The target is the endoribonuclease YbeY from a Chloroflexota bacterium, possibly a single domain of it: MEINIVIAPKFARRISHKELRAAATRVLAAETPDVINSLSIVIVGDRAMKNYNRRFHQVNAPTDVLSFASPLHDEYLGDVIISYDTAKENARRAGWRVRDELELLITHGILHLLGYDDATPGAREAMWRRQAEILEQVSANSWS

The starting binder is an antibody Fv with a heavy chain (HC) and a light chain (LC): VH: EVQLVESGGGLVKPGGSLKLSCAASGFTVEEHGISWVRQTPEKRLEWVAMITPEDGEEYYPDSVKGRFTISRDNAKNTLYLQMSSLRSEDTAMYYCARRGGKMGFKYWGQGTLVTVSS VL: DIQMTQSPASQSASLGESVTITCLASQTVNYDLAWYQQKPGKSPQLLIYAASVLMDGVPSRFSGSGSGTKFSFKISSLQAEDFVSYYCQQYWNVPVTFGGGTKLEIK

Computed backbone of the complex, before any changes:
């Protein structure tokens, strides 16, 4: 599995490629997709995120993460686009680290690429439960 | 298994100071956000401090800001709450608590009682 | 700071009945709301997070709903062990804050 990490230059010193790759790897290891060779994690600012949201969804809703599944359904899973600016505000608001928020958003974004959705309350609950399980698995394993 | 064990509670006079400890096992305190939450005699729950993983940023509500200080000793895997200028309204059971992922507080200790009385 | 107003403060009910507890937030907390159960002499236990997601091992008779500023917690088909205290808590914004609690008593 190849995980492509693209970080906008102004955030490059604040974010660890290794940590982002590890977060994505943990989700993929937990979900064990059969035929997936690569995906991309892209970190941008709010301005770029607003352009992505407008251009591809035509929705003015603010968002912290967008997922674009590959239309080819071959070896490329898709793109997870995250706004660093929104992640930082979310982390400050909630009282935890930006890297904790980024791990959450990567997990959420990859689960969307794998076919989870949050369109109905039942689907959203299932997705959030799986998300929490994956994140807790990281916490338990850090003692090993 | 994750465990949190508080100690250091007791009787103290108004204006006094007290330092609480929270010994953690089953996880590394440096790797998780950990909080102190108190429960008053009226059974109200109040969050009173948190320290972030690694960077150690501290958060406090206005009710205790400037009087309480949270800290940790990574070598002992232990969290502390230094309380000063104590008031009768600080009388409570003090719990050490840790969040699960994007959850509320999944893990709690048994608590340690602090009584502020003349 | 976000104020959490929980009601009722106490509620009497019989075995097999259903009860609903509400929490109102003074401003939006999105879905970042938890429900706790607290048995006498014990620390709180997390039952529900993200407004509606049950923790592992929590019986399906417990449910939560809501978003934004208004949240509900329901226990269907009350069992004897359910007659304890319950708290809501927002974790959207620091300082995280709790509702005032609800003591559930058997008739």
């Amino acid at each position: 599995m190849e995980i492509n990490i693209v970080i906008a230059p102004k955030f490059a010193r604040r974010i660890s490629h290794k940590e982002l790759r590890a977060a994505a790897t943990r989700v993929l290891a937990a979900e064990t997709p059969d035929v997936i060779n690569s995906l991309s994690i892209v970190i941008v600012g709010d301005r770029a995120m607003k352009n992505y949201n407008r251009r591809f969804h035509q929705v003015n809703a603010p968002t912290d993460v967008l997922s674009f599944a590959s239309p080819l359904h071959d070896e490329y899973l898709g793109d997870v686009i995250i706004s660093y600016d929104t992640a930082k505000e979310n982390a400050r608001r909630a009282g935890w680290r930006v890297r904790d928020e980024l791990e959450l958003l990567i997990t959420h974004g990859i689960l969307h690429l794998l076919g989870y959705d949050d369109a109905t309350p039942g689907a959203r609950e299932a997705m959030w439960r799986r998300q929490a399980e994956i994140l807790e698995q990281v916490s338990a394993n850090s003692w090993s | 298994e994750v465990q949190l064990v508080e100690s250091g509670g007791g009787l103290v006079k108004p204006g006094g100071s007290l330092k609480l400890s929270c010994a953690a096992s089953g996880f590394t305190v440096e790797e998780h956000g950990i909080s102190w939450v108190r429960q008053t005699p009226e059974k109200r729950l109040e969050w009173v401090a948190m320290i972030t993983p690694e960077d150690g940023e501290e958060y406090y509500p206005d009710s205790v800001k400037g009087r309480f200080t949270i800290s940790r000793d990574n070598a002992k895997n232990t969290l502390y709450l230094q309380m000063s200028s104590l008031r009768s309204e600080d009388t409570a059971m003090y719990y050490c608590a840790r969040r699960g992922g994007k959850m509320g507080f999944k893990y709690w200790g048994q608590g340690t009682l602090v009584t502020v009385s003349s | 700071d976000i104020q959490m107003t929980q009601s009722p403060a106490s509620q009497s009910a019989s075995l097999g009945e259903s009860v609903t507890i509400t929490c109102l937030a003074s401003q939006t907390v999105n879905y970042d709301l938890a429900w706790y159960q607290q048995k006498p002499g014990k620390s709180p236990q997390l039952l529900i997070y993200a407004a509606s997601v049950l923790m592992d091992g929590v019986p399906s008779r417990f449910s939560g709903s809501g978003s934004g500023t208004k949240f509900s917690f329901k226990i269907s088909s009350l069992q004897a062990e359910d007659f304890v205290s319950y708290y809501c808590q927002q974790y959207w914004n620091v300082p995280v804050t709790f509702g005032g609690g609800t003591k559930l008593e058997i008739k």

The site comprises a loop, G95 to R97, and helical residues including R93, A94, R99, D100, E101, L104, E125, W128, R129, A132, L135 and E136. Antibody residues are marked HC or LC and numbered sequentially along each chain; unmarked residues belong to the target. All structures and outcomes are computational predictions, judged at the interface rather than measured.

For HC E31G + LC V53H, the predicted binding verdict is strongly unfavorable. HC E31 has no lasting contact in the parent sequence, whereas LC V53, in CDR-L2, rests against target E125, W128 and R129. The mutant cannot be placed reliably. A bulkier, polar histidine may fit poorly there, although the flexible glycine could also contribute.

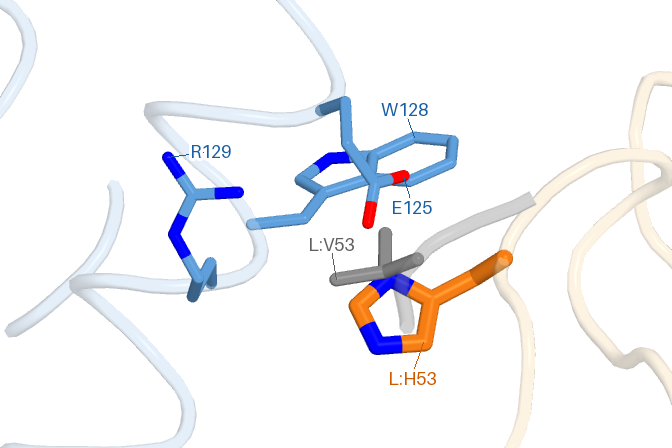
LC V53H beside target E125, W128 and R129, with the old side chain gray, the new one orange and target residues blue. Only one of the repeated predictions is pictured each time, with dashes for its possible hydrogen bonds; the text follows the consensus of the predictions, so the two can differ.

In terms of predicted binding, HC Y107N + LC V53Q is a large step backward. HC Y107 in CDR-H3 hydrogen-bonds to target E136, which the shorter asparagine may not reach, and glutamine replaces the compact valine with a longer, polar chain. Again no dependable binding mode emerges. Both replacements of LC V53 suggest a preference for a small hydrophobic residue, but neither is tested alone.

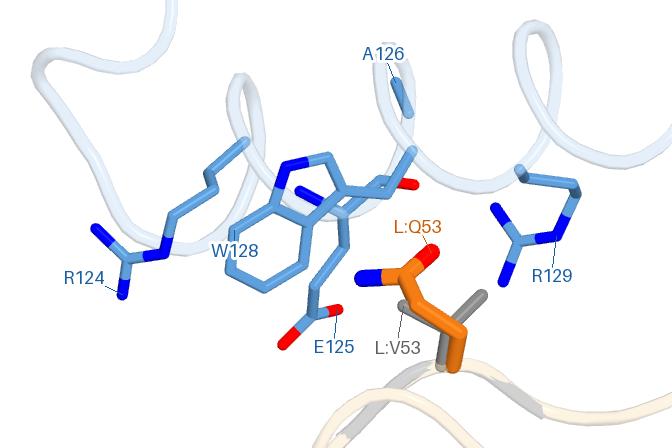
LC V53Q, laid onto the parent's pose, with target R124, E125, A126, W128 and R129.

HC E31R + LC D56K is a predicted loss for binding. Both mutations reverse a negative charge. The arginine in CDR-H1 only grazes target S142 and W143, while the lysine removes the like-charge pairing of LC D56 with target E133 without forming a contact of its own. These contacts do not explain the loss.

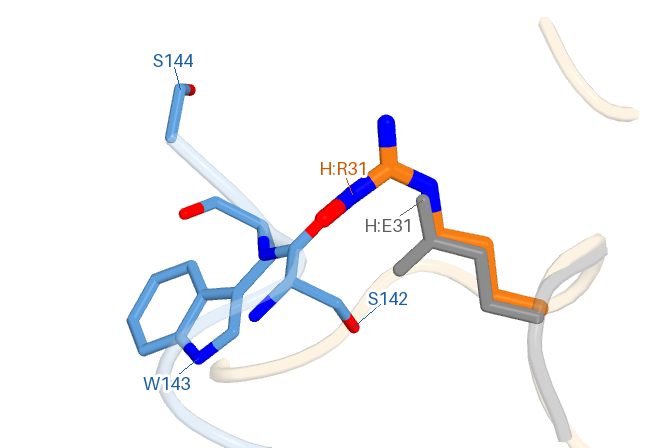
HC E31R with target S142, W143 and S144.

HC G26S + LC D56S can be called neutral for predicted binding. HC position 26 stays clear of the target either way. LC S56 sheds the negative charge near target E133 and makes no lasting contact, so that apparent repulsion probably costs little. The parent sequence is retained.

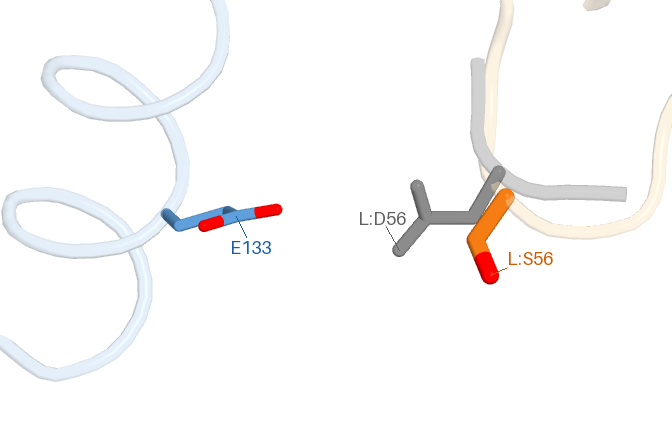
LC D56S with target E133.

For LC Y49D + LC S52T, the computed verdict is sharply unfavorable, and the mutant's placement is uncertain. In the parent sequence, the framework residue LC Y49 covers target A132, and LC S52 hydrogen-bonds to target E125. Aspartate puts a charge where a ring met a nonpolar surface, and threonine's extra methyl may crowd the hydrogen bond. Either could be responsible.

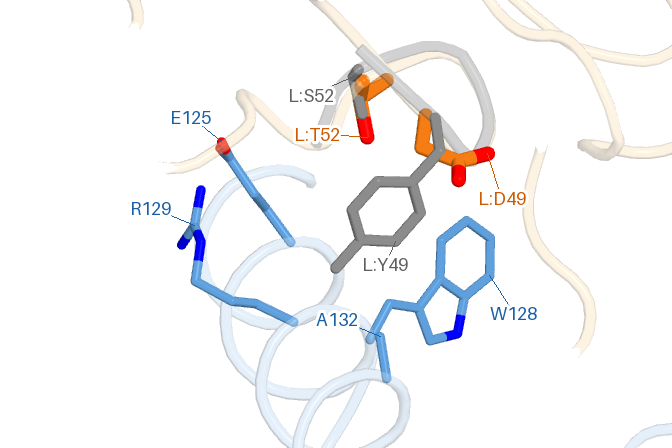
LC S52T and LC Y49D with target E125, W128, R129 and A132.

In modelled binding, HC E30D + LC Y31K falls far behind the parent sequence and yields no trustworthy pose. HC E30 has no regular partner on the target, but LC Y31 in CDR-L1 lies against target W128. Exchanging that ring for a flexible, charged lysine is the likelier cause.

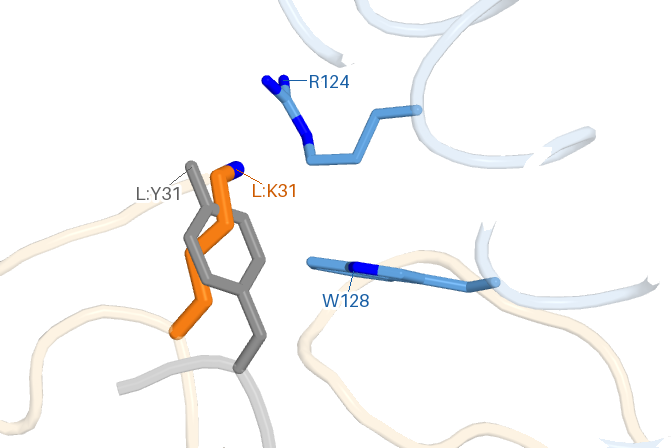
LC Y31K with target R124 and W128.

HC P53S + HC G101F is a predicted gain for binding and becomes the parent sequence. In CDR-H2, serine turns the proline's nonpolar contact with target R97 into a hydrogen bond. In CDR-H3, the glycine offered only a backbone hydrogen bond to target E136; phenylalanine keeps it and nestles against target W96, D100, L104 and L135. HC R99 also comes to rest against target W96. Filling this largely hydrophobic patch plausibly helps, though the serine may share the credit.

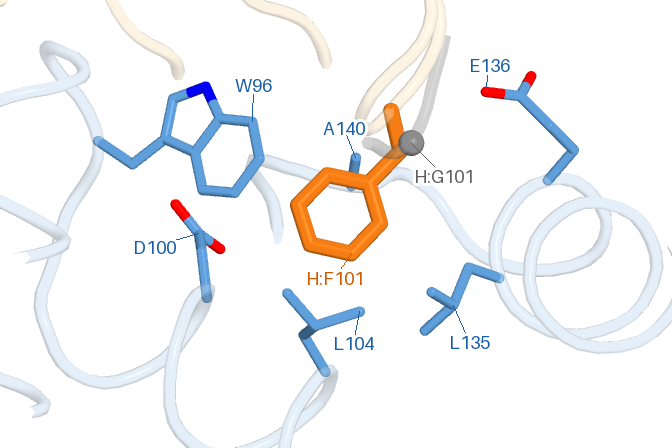
HC G101F with target W96, D100, L104, L135, E136 and A140.

HC E31D + LC P95L ranks as a winner for predicted binding, and both mutations are carried forward. The shorter acid at HC position 31 brushes target W143 instead of S142, and LC position 95 in CDR-L3 stays off the target. Elsewhere, HC R99 gains a hydrogen bond to the backbone of target G95, while HC M50 loses contact with target G95 and LC N93 with target R93. The benefit may be indirect, through loop adjustment, since the mutated residues' own contacts do not account for it.

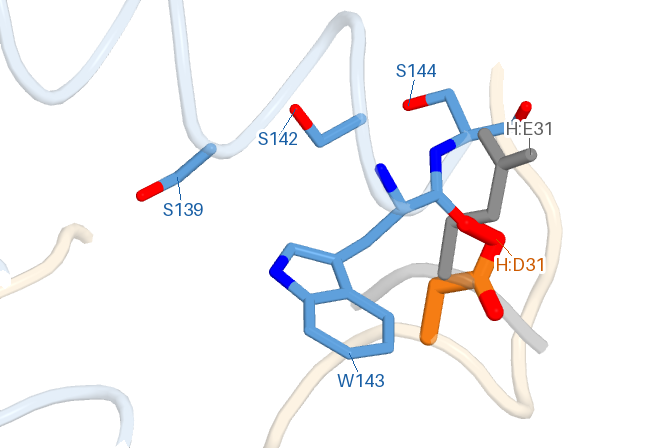
HC E31D with target S139, S142, W143 and S144.

For HC K102A + LC Y31W, the predicted verdict is unfavorable. HC K102, although near the like-charged target R93, forms a salt bridge with target E101 and leans on target L104. Alanine gives these up for a contact with target W96, and HC R99 loses its hold on target G95 and W96. Tryptophan at LC position 31 meets target R124 and W128, as the tyrosine does in the current parent sequence, so the loss more likely arises in CDR-H3.

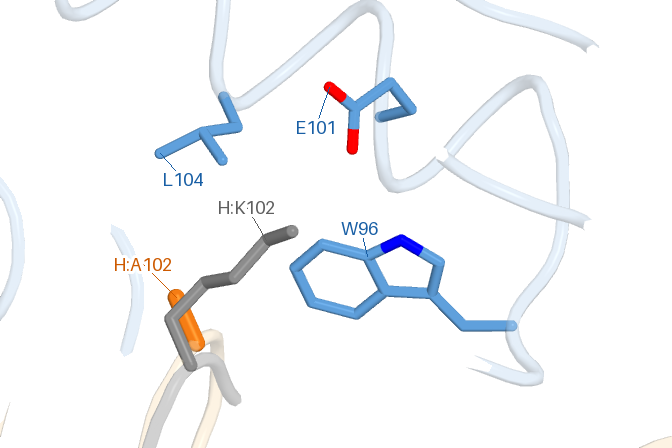
HC K102A with target W96, E101 and L104.

In terms of computed binding, LC Y31I + LC D56Y is a major step backward. Isoleucine still touches target W128 but no longer reaches R124. LC D56, which in this parent sequence forms a salt bridge with target R129, gives way to a tyrosine with no lasting contact. LC S52 also disengages from target E125. The light chain thus appears to loosen along this helix, though neither mutation can be singled out.

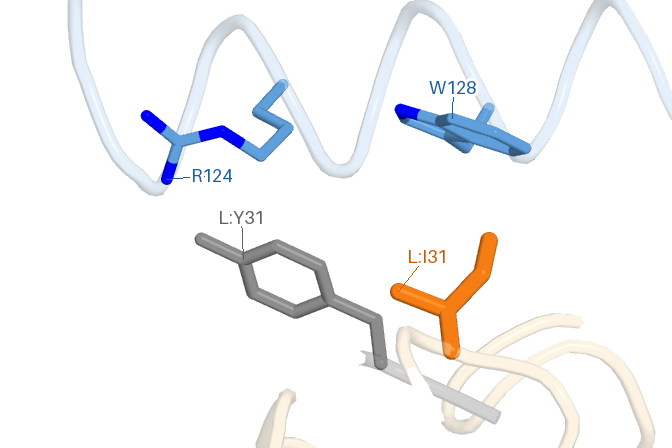
LC Y31I with target R124 and W128.

LC A50L + LC Y91D is predicted to be binding-neutral and is not carried forward. Leucine lies against target W128 as alanine does, and LC position 91 only skims target A94 with either side chain. HC R99 loses its hydrogen bond to target G95 without an evident net penalty. Both positions seem tolerant, unless opposing effects cancel.

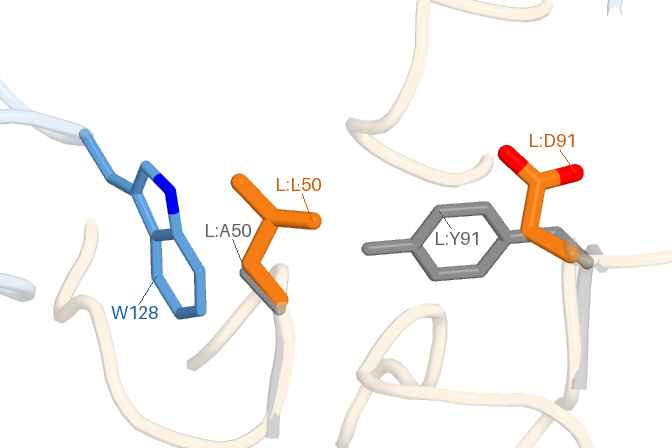
LC A50L and LC Y91D with target W128.

HC D31L + HC R99S comes out a loser for predicted binding. The arginine hydrogen-bonds to the backbone of target A94 and G95 and lies along W96, whereas the short serine makes none of these contacts. Leucine at HC position 31 merely grazes target S142 and W143, and a new contact between HC F27 and target W143 does not compensate. Losing the arginine's whole grip on the loop is the more plausible cause.

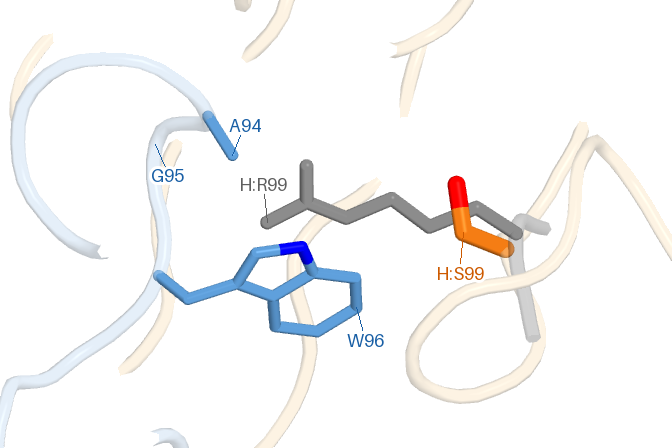
HC R99S with target A94, G95 and W96.

For HC D31E + HC E54L, the computed verdict is neutral, and the parent sequence stays. The restored glutamate at HC position 31 brushes target S142 instead of W143. Leucine in CDR-H2 keeps contact with target R97 but forfeits the salt bridges of HC E54 to target R97 and R99. These may be worth little, as is common for ion pairs that compete with water.

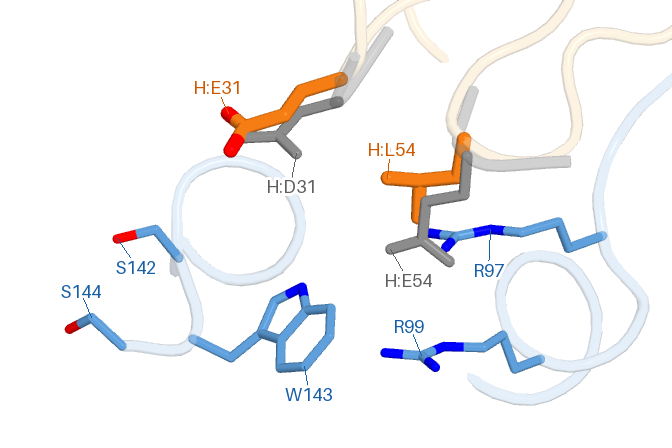
HC E54L and HC D31E with target R97, R99, S142, W143 and S144.

In terms of predicted binding, HC T52S + HC F101N is a severe step backward. Serine loses only the threonine's faint contact with target G95. Asparagine, however, abandons the phenylalanine's contacts with target W96, D100 and L104 and scarcely reaches L135. The pose shifts, breaking the hydrogen bonds from HC R99 to target G95 and from LC S52 to target E125. Together with the earlier gain on replacing glycine, this suggests that a large hydrophobic residue here anchors the interface.

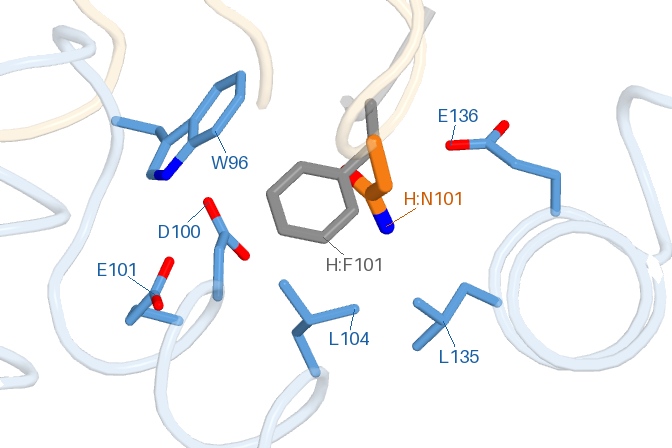
HC F101N with target W96, D100, E101, L104, L135 and E136.

The best design overall carries HC E31D + HC P53S + HC G101F + LC P95L. Its interface is modelled with confidence, and it is predicted to bind far better than the starting antibody.

Its sequence is: VH: EVQLVESGGGLVKPGGSLKLSCAASGFTVEDHGISWVRQTPEKRLEWVAMITSEDGEEYYPDSVKGRFTISRDNAKNTLYLQMSSLRSEDTAMYYCARRGFKMGFKYWGQGTLVTVSS VL: DIQMTQSPASQSASLGESVTITCLASQTVNYDLAWYQQKPGKSPQLLIYAASVLMDGVPSRFSGSGSGTKFSFKISSLQAEDFVSYYCQQYWNVLVTFGGGTKLEIK

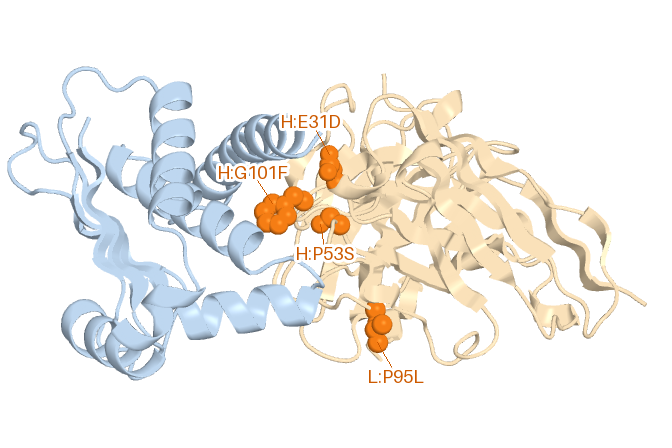
The final complex, with the target pale blue, the binder pale orange and side chains that differ from the start as orange spheres.

Because every mutant pairs two mutations, preferences at single positions remain inferences. In CDR-H3, the predictions favor an aromatic ring at HC position 101 against target W96, L104 and L135. They also favor long, basic side chains around it: HC R99 to reach the backbone of target A94 and G95, and HC K102 to pair with target E101. HC K106, never varied, bridges to target E136.

Around target W128, the predictions favor keeping the aromatic LC Y31 and LC Y49, the small hydroxyl of LC S52 and the compact, hydrophobic LC V53. The untested LC W92 and LC V94 hold target R93 through backbone hydrogen bonds. An acid is the safest choice at HC position 31, despite its slight contact, while HC position 54 and LC positions 50 and 91 appear more permissive. The changes to avoid are shortening the CDR-H3 anchors, replacing the light chain's contacting tyrosines with charged or aliphatic residues, and putting larger polar side chains at LC position 53.